Q: The target is an N-acetyltransferase from Gammaproteobacteria, possibly one domain of it: MTDVQHLPDEHRFVILHEGHEALLTYRLFKNGAQNAIDFNSTFVPPEFRGNGFAEKLVRAGIKWAKEQGYELHASCWYAAKFIR

The starting nanobody, numbered sequentially, is: QVQLQESGGGLVQAGGSLRLSCAGSGRFDDDYILAWFRQAPGKEREFVSSILLRYGIPVYRDSVKGRFTIARDNAANAVYLQMNSLKPEDTAVYYCAAKDRARYELYWGQGTQVTVSS

Computed backbone of the complex, before any changes:
């Protein structure tokens, strides 16, 4: 399965693939009065790199964050490319 | 470290059903992914199905979707694979595997033979 699953209790988006998982991790915080999200880590198992999993994860995370009205931040270099 | 034991394999006619079970030596931690793989003679081991135990989220190989179901049996401290509408192509040794989500490696069971005759 290549569908992105949101695990909100763990602050992660995951792809479950062939017994492994690829992940995008975030944290929620307040920036003044504004609710904000920081996408702070992306990991894809080495044997599954090149399948577009990191991009799928980040795009799903950003879509969800916009639907929630969060101010978008990314301390992870990869995820930051999608926010600019 | 969890030690895994598969059971429920056997010989069945095409169109039939089998239920495989994977029991751990201790209680399964919710931080595990339990998976089934299979290997036919002369072929590479291939993924069949997995379940993320904490949330019960299943994954299936496309060729088994709609025929196989993976689920946790909390009462039995086990994970099972219900295999319906079996085909000769499903013939293989089936292996249970466990992945600790904090670690990269899979832990493997000994395997159980499934043979589907036409």
């Amino acid at each position: 399965m290549t569908d992105v699953q949101h695990l909100p209790d763990e602050h992660r988006f995951v792809i479950l693939h062939e017994g492994h998982e690829a992940l995008l991790t975030y944290r929620l915080f307040k920036n003044g009065a504004q609710n904000a999200i920081d996408f702070n880590s992306t990991f894809v198992p080495p044997e599954f790199r090149g399948n577009g999993f990191a991009e799928k994860l980040v795009r799903a995370g950003i879509k969800w964050a916009k639907e929630q009205g969060y101010e978008l931040h990314a301390s992870c270099w990869y995820a930051a490319k999608f926010i600019r | 470290q969890v030690q895994l034991q598969e059971s429920g394999g056997g010989l069945v006619q095409a169109g039939g059903s089998l239920r495989l079970s994977c029991a751990g030596s201790g209680r399964f931690d919710d931080d595990y992914i339990l998976a089934w793989f299979r290997q036919a003679p002369g072929k590479e081991r291939e993924f069949v199905s997995s379940i993320l135990l904490r949330y019960g989220i299943p994954v299936y190989r496309d060729s088994v979707k709609g025929r196989f179901t993976i689920a946790r049996d909390n009462a039995a401290n086990a994970v099972y694979l219900q295999m319906n509408s079996l085909k000769p192509e499903d013939t293989a040794v089936y292996y249970c595997a466990a992945k600790d989500r904090a670690r990269y490696e899979l832990y493997w069971g000994q395997g159980t033979q499934v043979t589907v005759s036409s």

A: All structures and binding outcomes here are computed rather than measured.

Q: Is Y55I, in the binder's CDR2, bad news for binding?

A: Yes, predicted binding falls sharply. Y55 lies against the target's L7 and E10 and hydrogen-bonds to E10. With isoleucine, no reliable complex emerges, perhaps because it offers neither a broad ring nor a hydroxyl. The starting design remains the baseline.

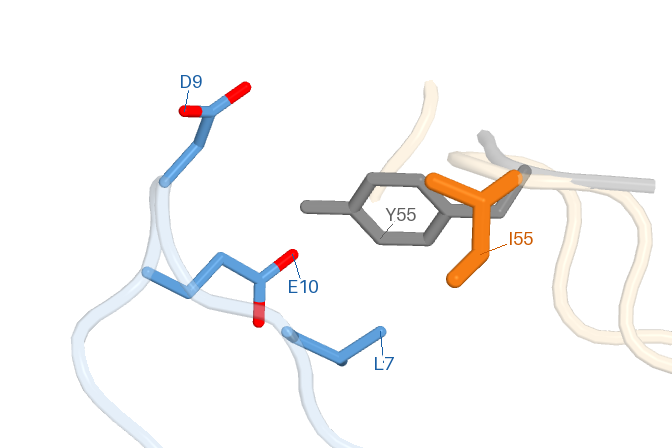
Y55I near target L7, D9 and E10, with the old side chain gray, the new one orange and target residues blue. In every panel, a dashed line is a polar contact in that particular model; a bond that most other predictions lack is treated as absent in the text.

Q: True or false: L106F, in CDR3, binds less tightly than the baseline.

A: False; it is predicted to bind more tightly. Leucine only grazes the target's G19 and H20, whereas phenylalanine rests on both. A flat ring plausibly suits the exposed backbone of a glycine and the ring of a histidine. Binder Y104 also gains contact with H20, although binder R54 loses its salt bridge to target E10. This design becomes the baseline.

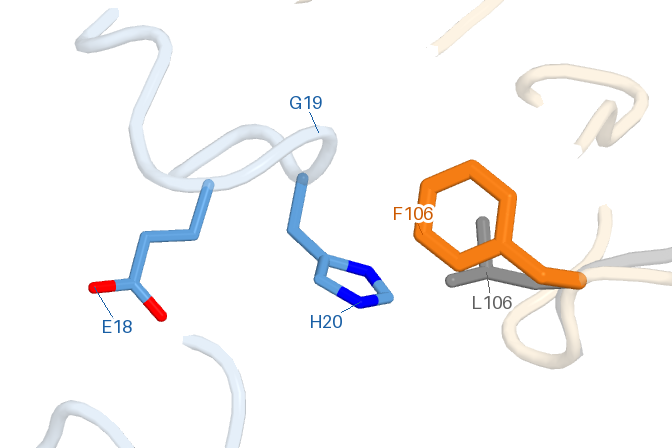
L106F beside target E18, G19 and H20.

Q: Does D31N, in CDR1, make the binder stick better?

A: No, predicted binding stays roughly where it was. Neither residue keeps in contact with the target. The salt bridge from binder R54 to target E10 returns without evident benefit, and D31 stays.

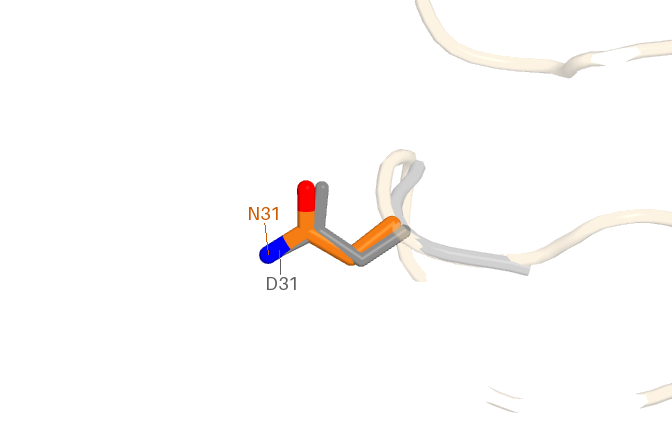
D31N, with no target residue close enough to draw.

Q: Which binds more tightly, the CDR3 variant Y104L or the baseline?

A: Neither; they look equivalent in the predictions. Tyrosine sits against the target's H20 and E47, hydrogen-bonding to E47, while leucine meets target F43 instead. The new hydrophobic contact may offset what is lost. The baseline keeps Y104.

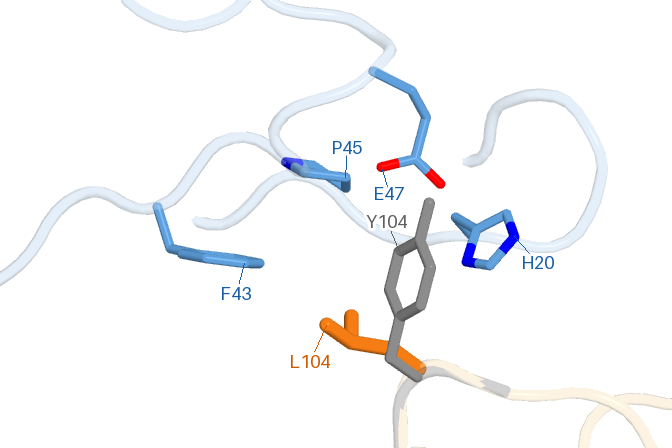
Y104L among target H20, F43, P45 and E47.

Q: Is F106S bad news?

A: Yes, predicted binding suffers. Little serine cannot replace the ring's cover over target G19 and H20, and binder Y104 loses its packing against H20 and E47. Binder D31 also comes near the like-charged target E10. A hydrogen bond from binder K99 to H20 and the restored R54 salt bridge apparently cannot compensate, so F106 stays.

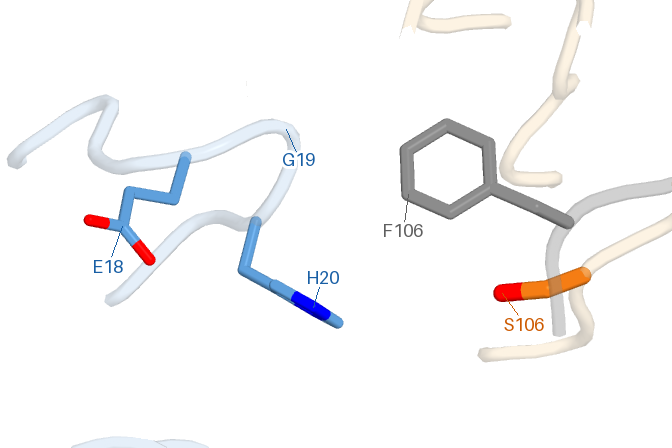
F106S beside target E18, G19 and H20.

Q: Is R54K, in CDR2, an improvement on the baseline?

A: No, the two are predicted to be roughly equal. Arginine scarcely reaches target E10, while lysine forms salt bridges with both D9 and E10, and binder Y55 gains contact with D9. Such surface charge pairs may repay little more than the cost of displacing water. R54 is retained.

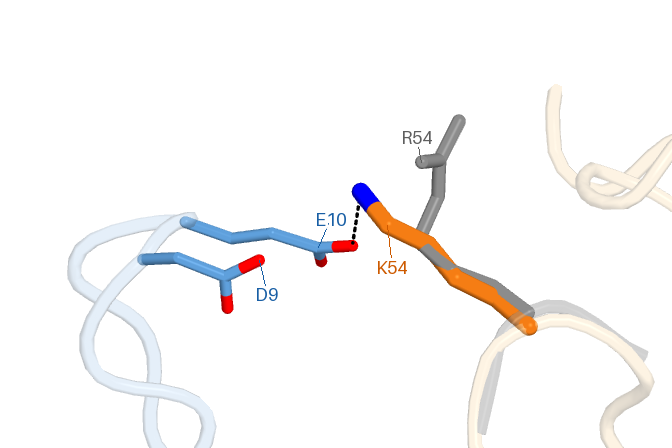
R54K near target D9 and E10.

Q: Does G56N, also in CDR2, hurt binding?

A: No, it is predicted neither to help nor to hurt. Neither glycine nor asparagine makes lasting contact with the target, and the baseline stands.

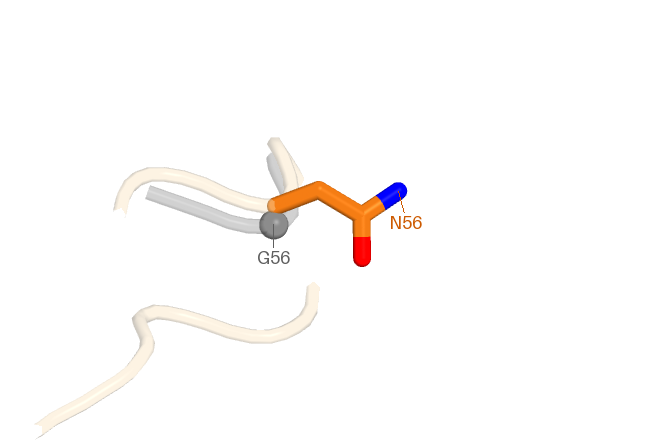
G56N, with no target residue within drawing range.

Q: True or false: Y55R with K99S, in CDR3, weakens binding.

A: True, predicted binding is far weaker, with no dependable arrangement of the complex. The substitutions remove the tyrosine that engages target L7 and E10 and the lysine that leans on target H20. Arginine could in principle pair with E10, but this design shows no rescue. Either substitution could be responsible, and neither is kept.

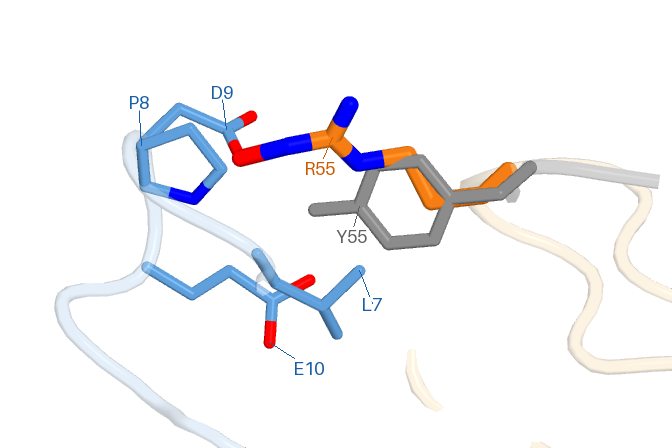
Y55R near target L7, P8, D9 and E10.

Q: Do D29S in CDR1 and D100L in CDR3 together make the binder stick better?

A: Yes, they improve predicted binding. Neither position touches the target steadily before or after, so contacts do not explain the gain. Removing two negative charges might ease the approach to an acidic surface, or alter the loops' shape. Neither substitution can be credited alone, and both enter the baseline.

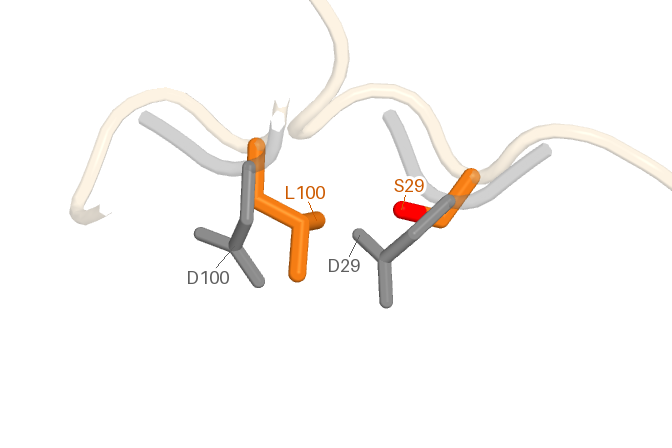
D29S and D100L, with no target residue near enough to show.

Q: Compare the CDR3 pair R101Y and Y104S with the baseline: which binds more tightly?

A: The baseline, by a wide predicted margin. R101 forms salt bridges with target E10 and E21, despite the positive target R12 nearby, and tyrosine cannot supply that charge. Serine also removes the ring that meets target H20 and E47. The variant has no trustworthy placement, and the two effects cannot be separated.

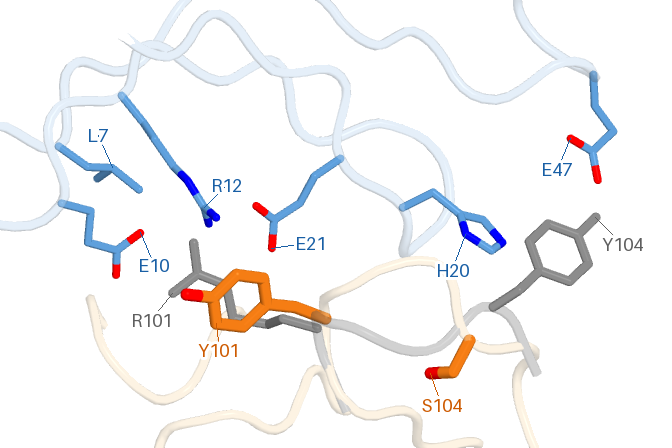
R101Y and Y104S, overlaid on the earlier design's pose, with target L7, E10, R12, H20, E21 and E47.

Q: Is Y104L with F106E bad news?

A: Yes, predicted binding drops steeply, and the baseline holds. L104 trades target H20 and E47 for F43 and P46. E106 gives up the packing on G19 and H20 and brings a negative charge near E47. Since Y104L alone was neutral on an earlier baseline, the glutamate is the likelier cause.

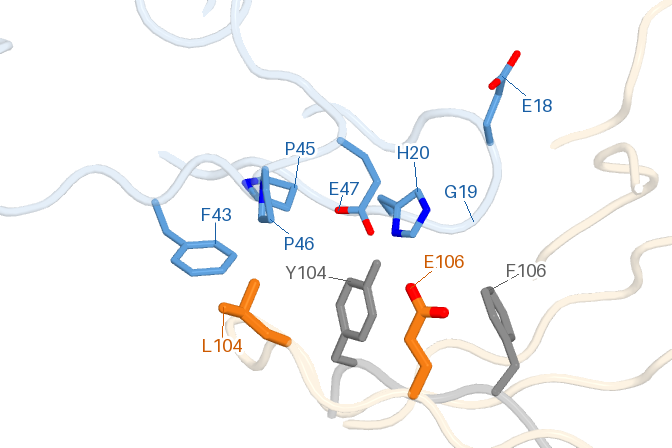
Y104L and F106E among target E18, G19, H20, F43, P45, P46 and E47.

Q: Is S50Q, in CDR2, with Y104H an improvement?

A: No, it is a large predicted step backward and is not kept. Serine just brushes target G19, whereas glutamine hydrogen-bonds to its backbone. H104 still meets target H20 but loses E47. Despite other new hydrogen bonds, binder I33 loses its packing on target G19 and E21, and binder I57 leaves target L16. The pair may be disturbing the close fit.

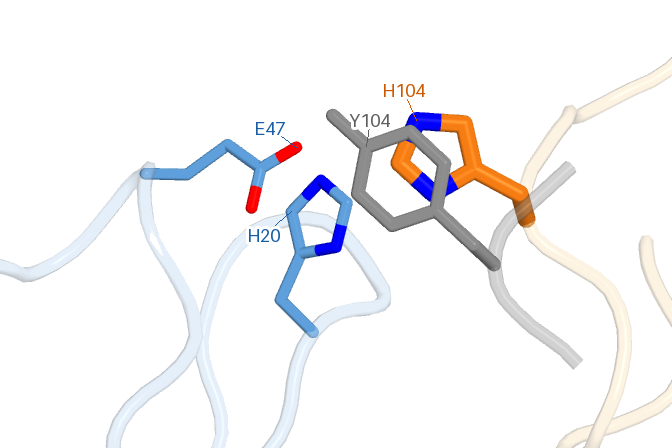
Y104H beside target H20 and E47.

Q: Is I57Q, in CDR2, with R101K harmful?

A: Yes, predicted binding is much worse, and no convincing complex forms. I57 normally lies against target Q5 and L16, and glutamine makes that contact polar. Lysine keeps the charge of R101 but may span target E10 and E21 less well than arginine's broad tip. The blame cannot be divided, and both are dropped.

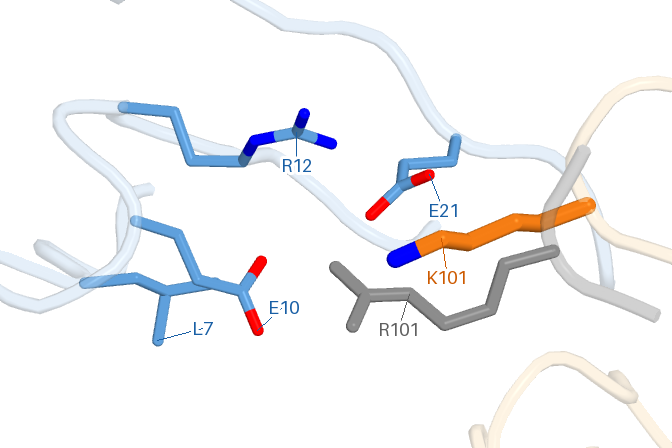
R101K near target L7, E10, R12 and E21.

Q: True or false: L52N, in CDR2, with F106L binds less tightly than the baseline.

A: True, far less tightly in the prediction, with no well-defined docking. Polar asparagine replaces a leucine that rests on target L16, while F106L gives up the ring over target G19 and H20. The starting design docks with L106, which casts suspicion on L52N without isolating it. The baseline is unchanged.

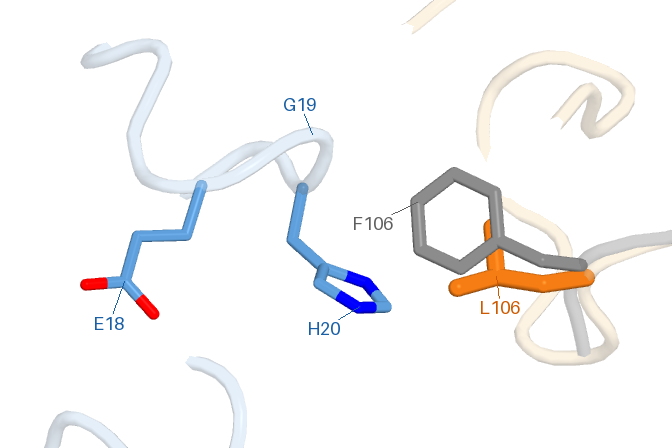
F106L, overlaid on the earlier design's pose, with target E18, G19 and H20.

Q: Do L52P and F106P together make the binder stick better?

A: No, they make predicted binding much worse, leaving its placement uncertain. The side chains covering target L16, G19 and H20 are gone, and proline may also distort either loop's backbone. Neither is adopted.

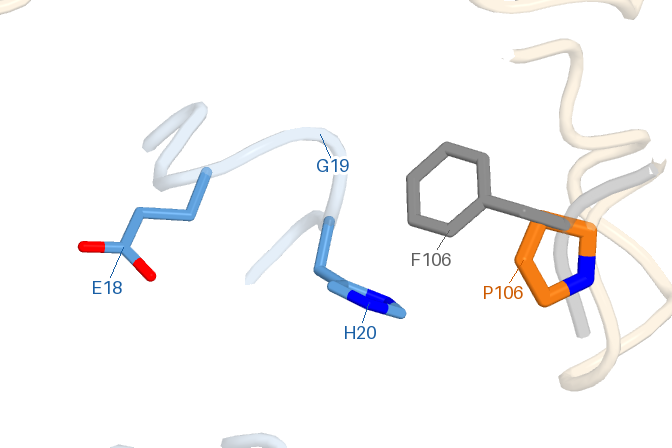
F106P, overlaid on the earlier design's pose, with target E18, G19 and H20.

Q: Which binds more tightly, L52M with I57S or the baseline?

A: The baseline is strongly favored in the prediction. M52 keeps contact with target L16 and adds E21, while binder I33 loses E21. S57 hydrogen-bonds to target Q5 but no longer packs against Q5 or L16. Thinner hydrophobic cover of L16 is a plausible cause, though neither substitution is tested alone.

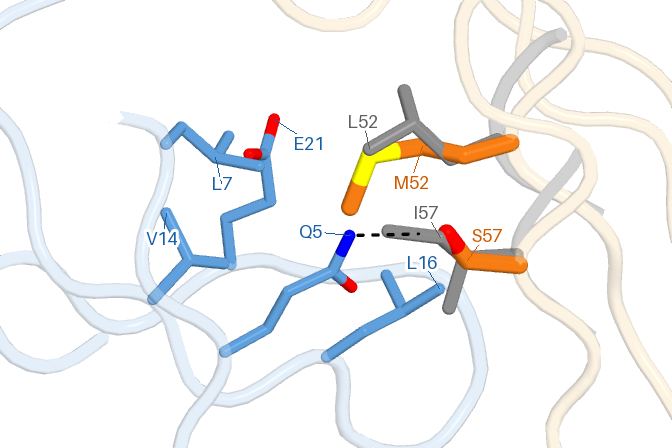
L52M and I57S among target Q5, L7, V14, L16 and E21.

Q: Is R101H bad news?

A: Yes, predicted binding falls heavily, and no credible complex remains. Histidine is shorter and mostly uncharged, so it probably cannot sustain the salt bridges to target E10 and E21. Here the loss traces to position 101 alone, and arginine stays.

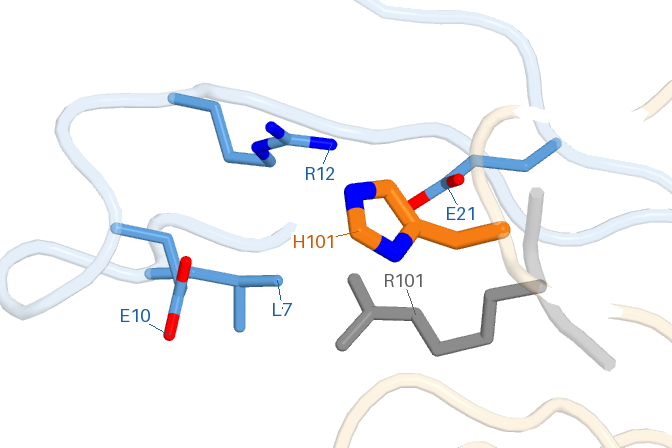
R101H near target L7, E10, R12 and E21.

Q: Is Y104W with F106V an improvement on the baseline?

A: No, it is a major predicted setback and is not kept. Tryptophan meets target P46 in place of H20 and E47, and valine hardly reaches H20 and misses G19. This fits a preference for a ring at 106, although tryptophan may share the blame.

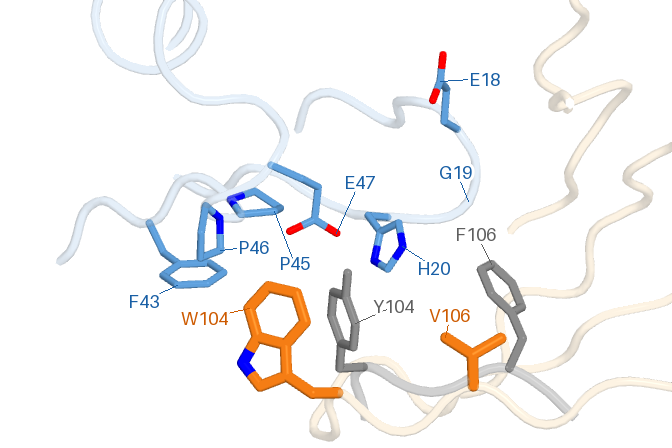
Y104W and F106V among target E18, G19, H20, F43, P45, P46 and E47.

Q: Which design is best overall?

A: The one carrying D29S, D100L and L106F. It is predicted to bind far better than the start, with moderate confidence in the modelled interface. Its sequence is: QVQLQESGGGLVQAGGSLRLSCAGSGRFSDDYILAWFRQAPGKEREFVSSILLRYGIPVYRDSVKGRFTIARDNAANAVYLQMNSLKPEDTAVYYCAAKLRARYEFYWGQGTQVTVSS

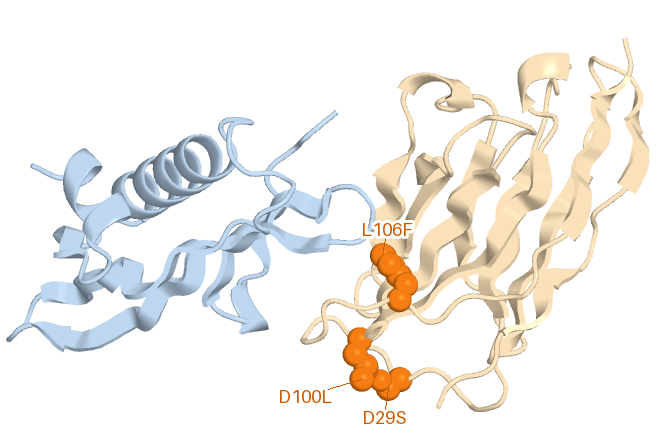
The final complex, with the target pale blue, the binder pale orange and side chains that differ from the start as orange spheres.

Q: What does this target want from a binder?

A: The predictions favor arginine at binder position 101, bridging target E10 and E21, tyrosine at 55 against L7 and E10, and phenylalanine at 106 over G19 and H20. They also favor hydrophobic L52 and I57 on target L16, though that evidence comes from paired substitutions. Binder I33, F47, V59 and K99 complete the contact surface. Position 104 accepts tyrosine or leucine, and replacing the aspartates at 29 and 100 together helps.

The predictions argue against small or acidic residues at 106, replacing Y55 or R101, and trading close packing for polar contacts. Extra hydrogen bonds or salt bridges do not by themselves bring stronger predicted binding.